Side-chain swaps in a minibinder against a MerR-type protein

Our target was the HTH merR-type domain-containing protein from Sphingomonas.

Target sequence: MSDPLGYHEPEAARILGVAPRTLRRWRQNGAVSYSLTPGGRVRYSDEDLRQLRSRMRVSATVGHTMPPMA

Starting minibinder: PSDRDIVDMLIATGYSLADELEARPSPRQLREIAEDIAEFERLVENAERYVGDPAARRGMRRFVERHRAVLAAAQ

Folding the sequences together gives this model.
């Protein structure tokens, strides 16, 4: 079993453009997939972040780029 | 993934922030929650631009109003 490469929560939150506490709330509410290291620490893979970004996306019927999340 | 996914995420976040406000936060915790509420409001505003379902927009907005009322009472 290989050790997963992933972002710890502050890094993942920075990549997503949200506060770490917001990402924690989403994790605790089941909104984002994550992994645990052998020591029990939360990690997010690139795929986890990609899936969360997909869930954050608002469907656009006209194909315009979505506004920034700031 | 759909408009419902972001709405569901924001509704859950709204409940979490409301619960944290009700848990008698310290002054430092309250400042942190207020920052997170400001972020939540921006996320709701962005979602409202593109979410067509009026009930979904009302649901998110009720949390914005609830959070603002509790913050005003605490300050």
């Amino acid at each position: 079993m290989s050790d997963p490469l992933g972002y710890h929560e502050p890094e993942a939150a920075r990549i997503l453009g949200v506060a770490p506490r917001t990402l924690r709330r989403w994790r605790q509410n089941g909104a984002v997939s994550y992994s645990l290291t052998p020591g029990g620490r939360v990690r997010y893979s690139d795929e986890d972040l990609r899936q969360l970004r997909s869930r954050m996306r608002v469907s656009a019927t006209v194909g315009h780029t979505m506004p920034p999340m700031a | 993934p759909s408009d419902r996914d972001i709405v569901d995420m924001l509704i859950a976040t709204g409940y979490s922030l409301a619960d944290e406000l009700e848990a008698r936060p310290s002054p430092r915790q309250l400042r942190e929650i207020a920052e997170d509420i400001a972020e939540f409001e921006r996320l709701v505003e962005n979602a409202e631009r593109y979410v067509g379902d009026p009930a979904a927009r009302r649901g998110m907005r009720r949390f914005v109003e609830r959070h603002r009322a509790v913050l005003a009472a605490a300050q």

Every structure and binding outcome here came from computational prediction, and none was measured.

1. We began with S2I and L17V in the binder's first helix, where Ser2 grazed the target's Arg57 and Leu17 lay against its Arg25. In terms of predicted binding, the pair was a large step backward from the starting design, which remained the parent, our best design so far. The variant could not be placed reliably on the target. Valine may have been too short to support Arg25, but either swap could have been responsible.

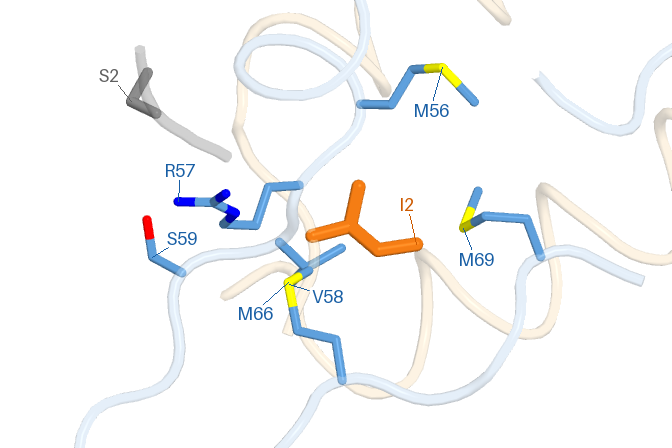
S2I overlaid on the parent's pose near target Arg57, with the old side chain gray, the new one orange and target residues blue. Here and below, any dashes link polar atoms that lie close in one sampled model; the description keeps to bonds found in a majority of the models.

2. Next came S2N and E39Q. Binder Ser2 brushed target Arg57, while Glu39, in helix 2, touched target Val18 and Thr22 and hydrogen-bonded to Thr22 and the Ala19 backbone. For this variant, the interface was predicted to bind far worse. No dependable complex emerged. Glutamine kept the length but removed the charge, which might have weakened those hydrogen bonds, although Ser2 had changed too.

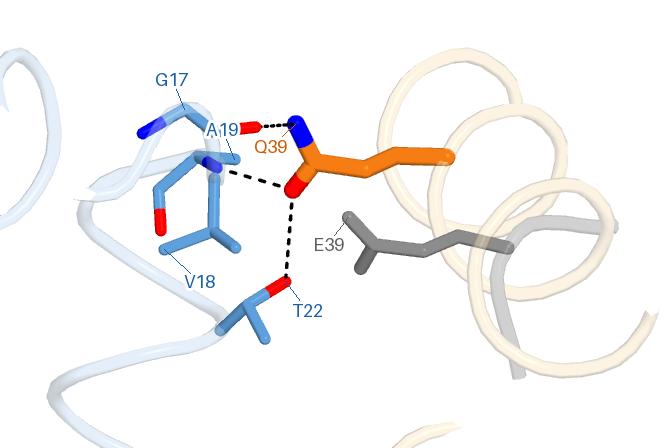
E39Q beside target Val18, Ala19 and Thr22.

3. I33L and E65D altered binder residues in helices 2 and 3, neither in steady contact with the target. With these swaps made, the prediction was that binding would improve, and the variant became the parent. Leu33 just reached target Arg25, the binder shifted, and its Met9 left target Arg55. So light a touch hardly explained the gain, which may have come from the new seating.

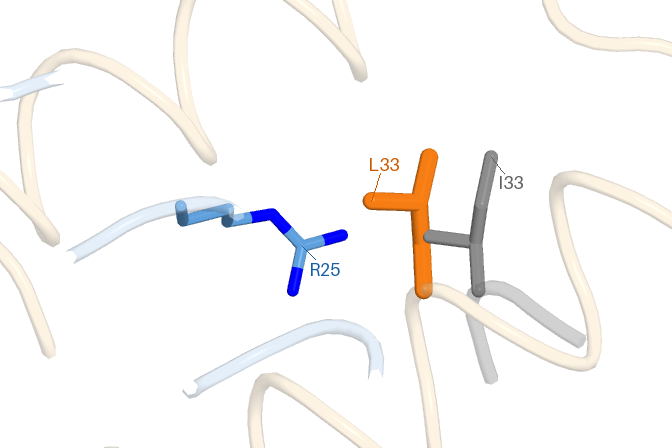
I33L beside target Arg25.

4. Back in helix 1, A12M and E20A replaced binder Ala12, which rested on target Asn29, and Glu20, which formed a salt bridge with target Arg25. The swaps made computed binding weaker. Met12 reached target Trp26 as well as Asn29, but Ala20 held nothing. The binder moved, its Ser16 losing a hydrogen bond to Asn29 and its Asp36 losing packing against Arg25. The added nonpolar contact apparently could not repay those losses.

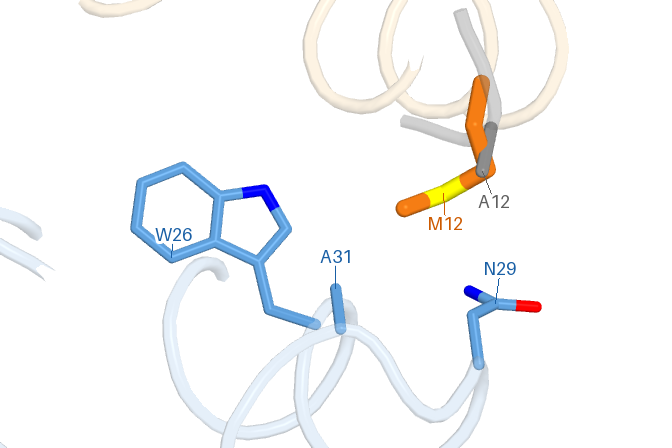
A12M with target Trp26, Asn29 and Ala31.

5. E32Y and N46Y put two tyrosines on helix 2, where binder Glu32 had leaned on target Arg21 and Asn46 on target Val58. Relative to the parent, this variant was expected to bind far worse. Its position on the target was uncertain. The rings may have crowded the interface, or the loss of an acid beside Arg21 may have mattered.

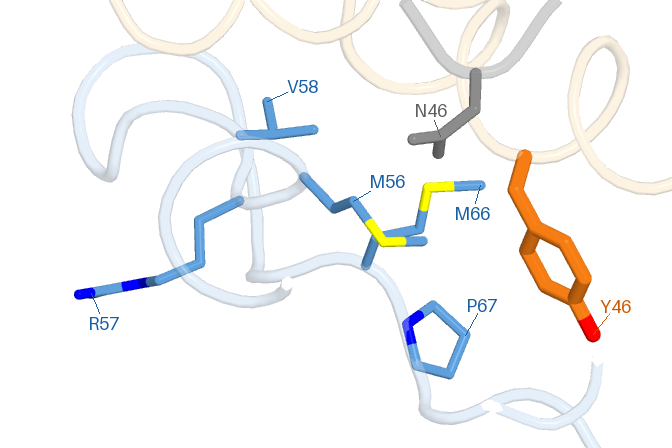
N46Y near target Met56, Arg57 and Val58.

6. Then came T13E and N46V. Binder Thr13 hydrogen-bonded to target Trp26, and Asn46 touched target Val58. For modelled binding, this was a step backward from the parent. Glu13 lay against target Arg25 without the Trp26 bond, and Val46 made no lasting contact. As the binder shifted, its Met9 regained target Arg55 and its Tyr50 left target Arg57. Both original polar residues plausibly fitted their sites better.

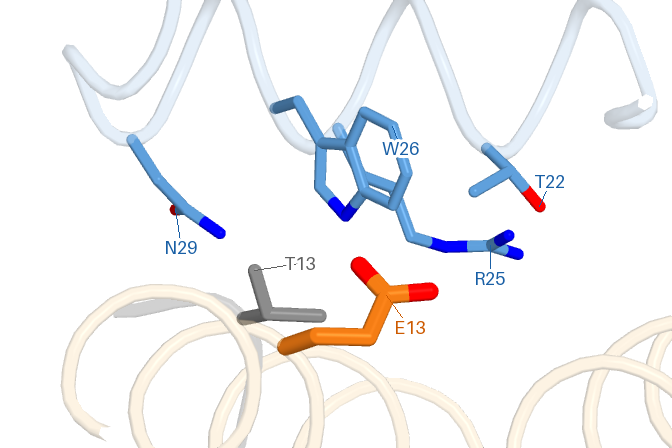
T13E among target Thr22, Arg25, Trp26 and Asn29.

7. L17Q and D36Y changed two binder neighbours of target Arg25. Both lay against it, and Asp36 also formed salt bridges with it and with target Arg21. For this variant, the computed interface bound far worse. There was no trustworthy arrangement to inspect, but a likely cause was trading a compact acid, able to pair with two arginines, for a bulky neutral ring. The leucine's loss could have contributed.

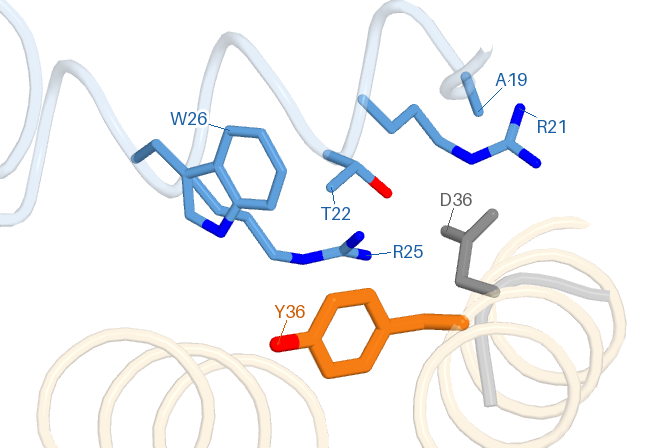
D36Y overlaid on the parent's pose near target Arg21 and Arg25.

8. N46V returned, now with A72E. Binder Asn46 contacted target Val58, whereas Ala72, in helix 3, had no steady target partner. With these swaps, binding was expected to be compromised. Neither new residue engaged the target. The binder shifted, regaining its Met9 contact with target Arg55 but losing those of Leu43 with target Trp26 and Tyr50 with target Arg57. Two setbacks sharing N46V cast suspicion on valine, which suits helices poorly, without isolating it.

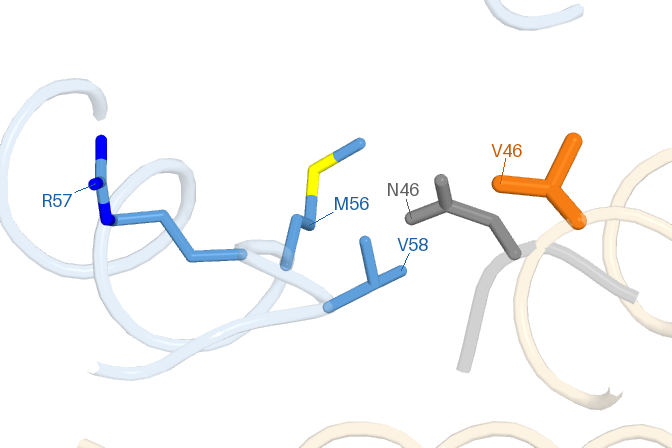
N46V beside target Met56, Arg57 and Val58.

9. T13F, E32D and D36M came together. Binder Thr13 hydrogen-bonded to target Trp26, Glu32 touched target Arg21, and Asp36 bridged target Arg21 and Arg25. These swaps made predicted binding much weaker. No convincing placement was found. Phenylalanine lacked threonine's hydroxyl and methionine lacked aspartate's charge, so several polar links probably disappeared at once.

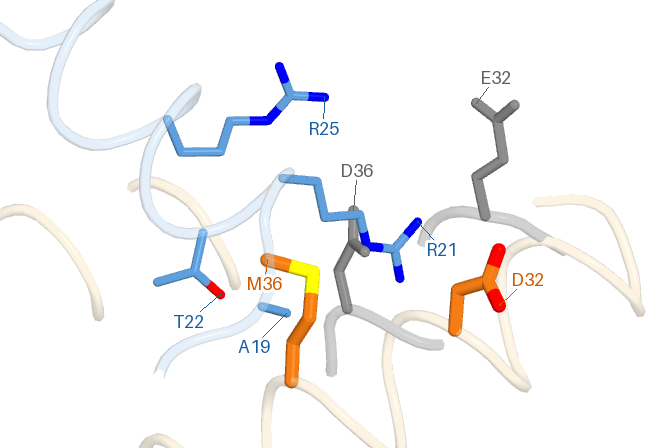
D36M and E32D near target Arg21, Thr22 and Arg25.

10. D5E and I11R both fell in helix 1, where binder Asp5 touched target Arg55 and Ile11 had no regular target contact. Relative to the parent, the variant was predicted to bind better, and both swaps were carried forward. Glu5 kept the contact and added a salt bridge to Arg55, while a shift brought binder Met9 against that arginine too. Glutamate's extra carbon probably supplied the reach, though Arg11, still without a partner, may have helped indirectly.

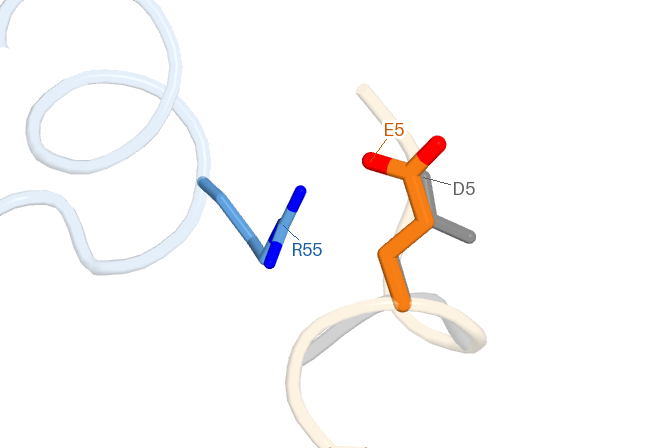
D5E beside target Arg55, with the old binder overlaid on the new pose.

11. Y15K, Q29E and H67N changed one residue in each binder helix, none consistently touching the target. In terms of predicted binding, the trio was an improvement, and it became the parent. The new residues made no steady contacts either. Elsewhere, binder Ile6 gained target Arg55 and Tyr50 gained target Met56, while Ala12 left target Asn29. The benefit seemed indirect, and the contacts did not reveal which swap supplied it.

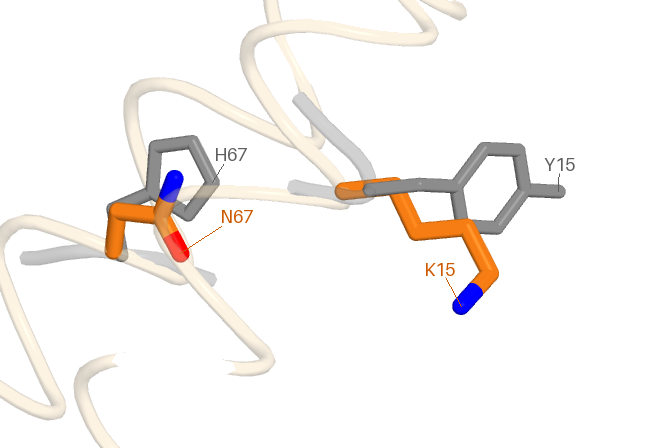
Y15K and H67N, with no target residue close enough to draw.

12. Next were M9I and E39D. Binder Met9 nestled against target Trp26, Ala31 and Leu52, and Glu39 held target Val18, Ala19 and Thr22. For this variant, the modelled interface bound far worse. Ile9 no longer reached Leu52, and Asp39 kept both hydrogen bonds but lay against Ala19 instead of Val18 and Thr22. Binder Ser16, Asn46 and Tyr50 each lost a hydrogen bond, although Asp36 gained packing against target Arg21. Both swaps preserved chemical character, so reach and shape seemed to matter.

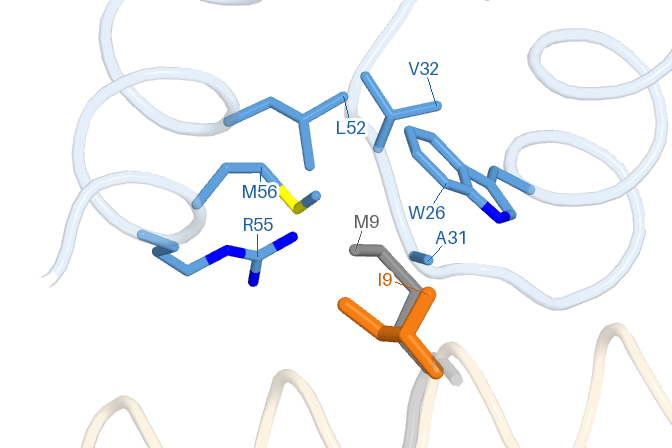
M9I among target Trp26, Ala31 and Leu52.

13. E32D and E39V replaced binder Glu32, which rested on target Arg21, and Glu39, which hydrogen-bonded to target Ala19 and Thr22. With both made, binding was predicted to be severely compromised. The binder found no reliable position. Valine's side chain could make neither hydrogen bond, a plausible explanation, though shortening Glu32 may also have cost something.

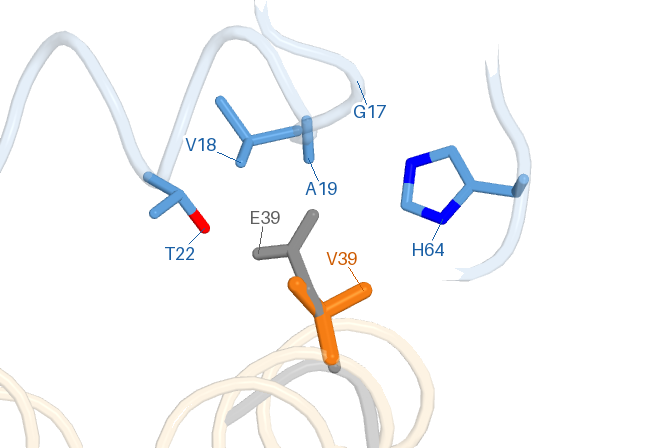
E39V overlaid on the parent's pose near target Val18, Ala19 and Thr22.

14. L43F and N46F introduced two rings into helix 2. Binder Leu43 touched target Trp26, and Asn46 by now hydrogen-bonded to the backbone of target Met56. The swaps made computed binding weaker. Phe43 reached target Val18, Trp26 and Met56, Phe46 touched target Thr65, and binder Ala12 regained target Asn29. But the Asn46 bond was gone, binder Asp3 lost its salt bridge to target Arg57, and Tyr50 lost its bond to the target's Arg55 backbone and its packing against Met56. Extra bulk apparently did not compensate for those links.

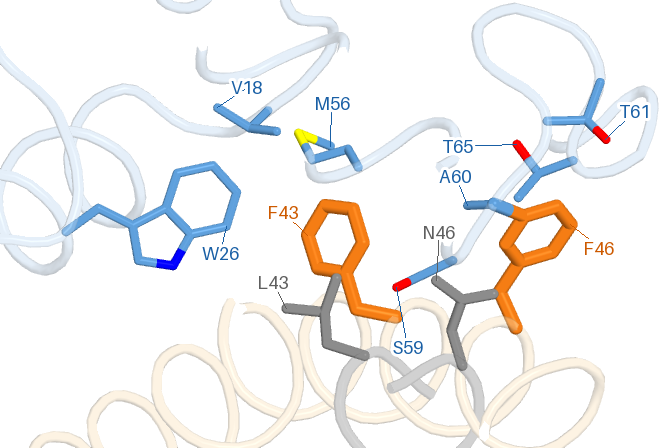
L43F and N46F with target Val18, Trp26, Met56 and Thr65.

15. E5K, M9K and E20V ran along helix 1. Binder Glu5 and Glu20 formed salt bridges with target Arg55 and Arg25, respectively, and Met9 sat against target Trp26, Ala31 and Leu52. Relative to the parent, this variant was expected to bind far worse. No credible complex resulted. Removing two acids, setting a positive charge beside Arg55 and pushing another into a nonpolar patch could each have done harm.

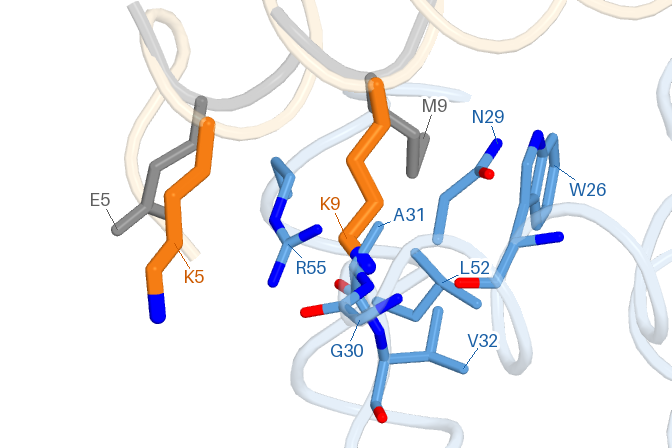
M9K and E5K overlaid on the parent's pose near target Trp26, Leu52 and Arg55.

16. M9R and E39K replaced binder Met9, on the target's Trp26, Ala31 and Leu52, and Glu39, on its Val18, Ala19 and Thr22. In terms of predicted binding, this was a large step backward. The binder's placement was unresolved. Arginine probably suited the nonpolar patch poorly, and lysine could not accept hydrogen bonds as glutamate had.

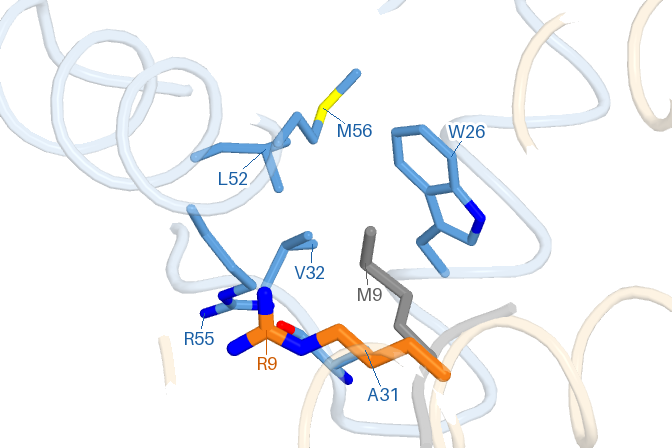
M9R overlaid on the parent's pose near target Trp26, Ala31 and Leu52.

So the best design was variant 11, carrying I33L, E65D, D5E, I11R, Y15K, Q29E and H67N. It was predicted to bind far better than the start, with a confidently modelled interface.

Final sequence: PSDREIVDMLRATGKSLADELEARPSPRELRELAEDIAEFERLVENAERYVGDPAARRGMRRFVDRNRAVLAAAQ

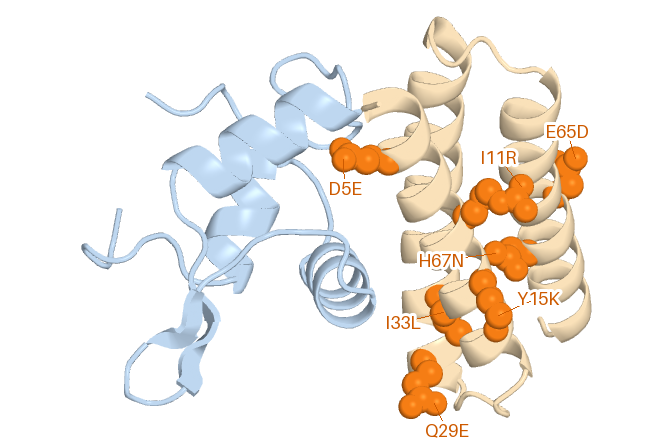
The whole final complex, with the target pale blue, the binder pale orange and side chains that differ from the start as orange spheres.

What, then, did this target want? The predictions favored acids facing its arginines: binder Asp36 between Arg21 and Arg25, Glu32 and Glu35 at Arg21, Glu20 at Arg25, Glu5 at Arg55 and Asp3 at Arg57. They also favored glutamate at binder position 39, apparently for both its reach and its hydrogen bonds to target Ala19 and Thr22.

For packing, they favored a long, flexible, nonpolar Met9 against target Trp26, Ala31 and Leu52, supported by binder Ile6, Leu17 and Leu43. Neutral polar side chains completed the interface, with binder Thr13 bonding to target Trp26, Ser16 to target Asn29, and Asn46 and Tyr50 to the target backbone around Met56.

Because swaps always came in groups, the lesson at any one position remained an inference. Still, the predictions argued against removing the interface acids, shortening Glu39, putting positive charge at position 9, or replacing Asn46 with valine or a ring. They favored keeping the central contacts intact while making modest changes around them.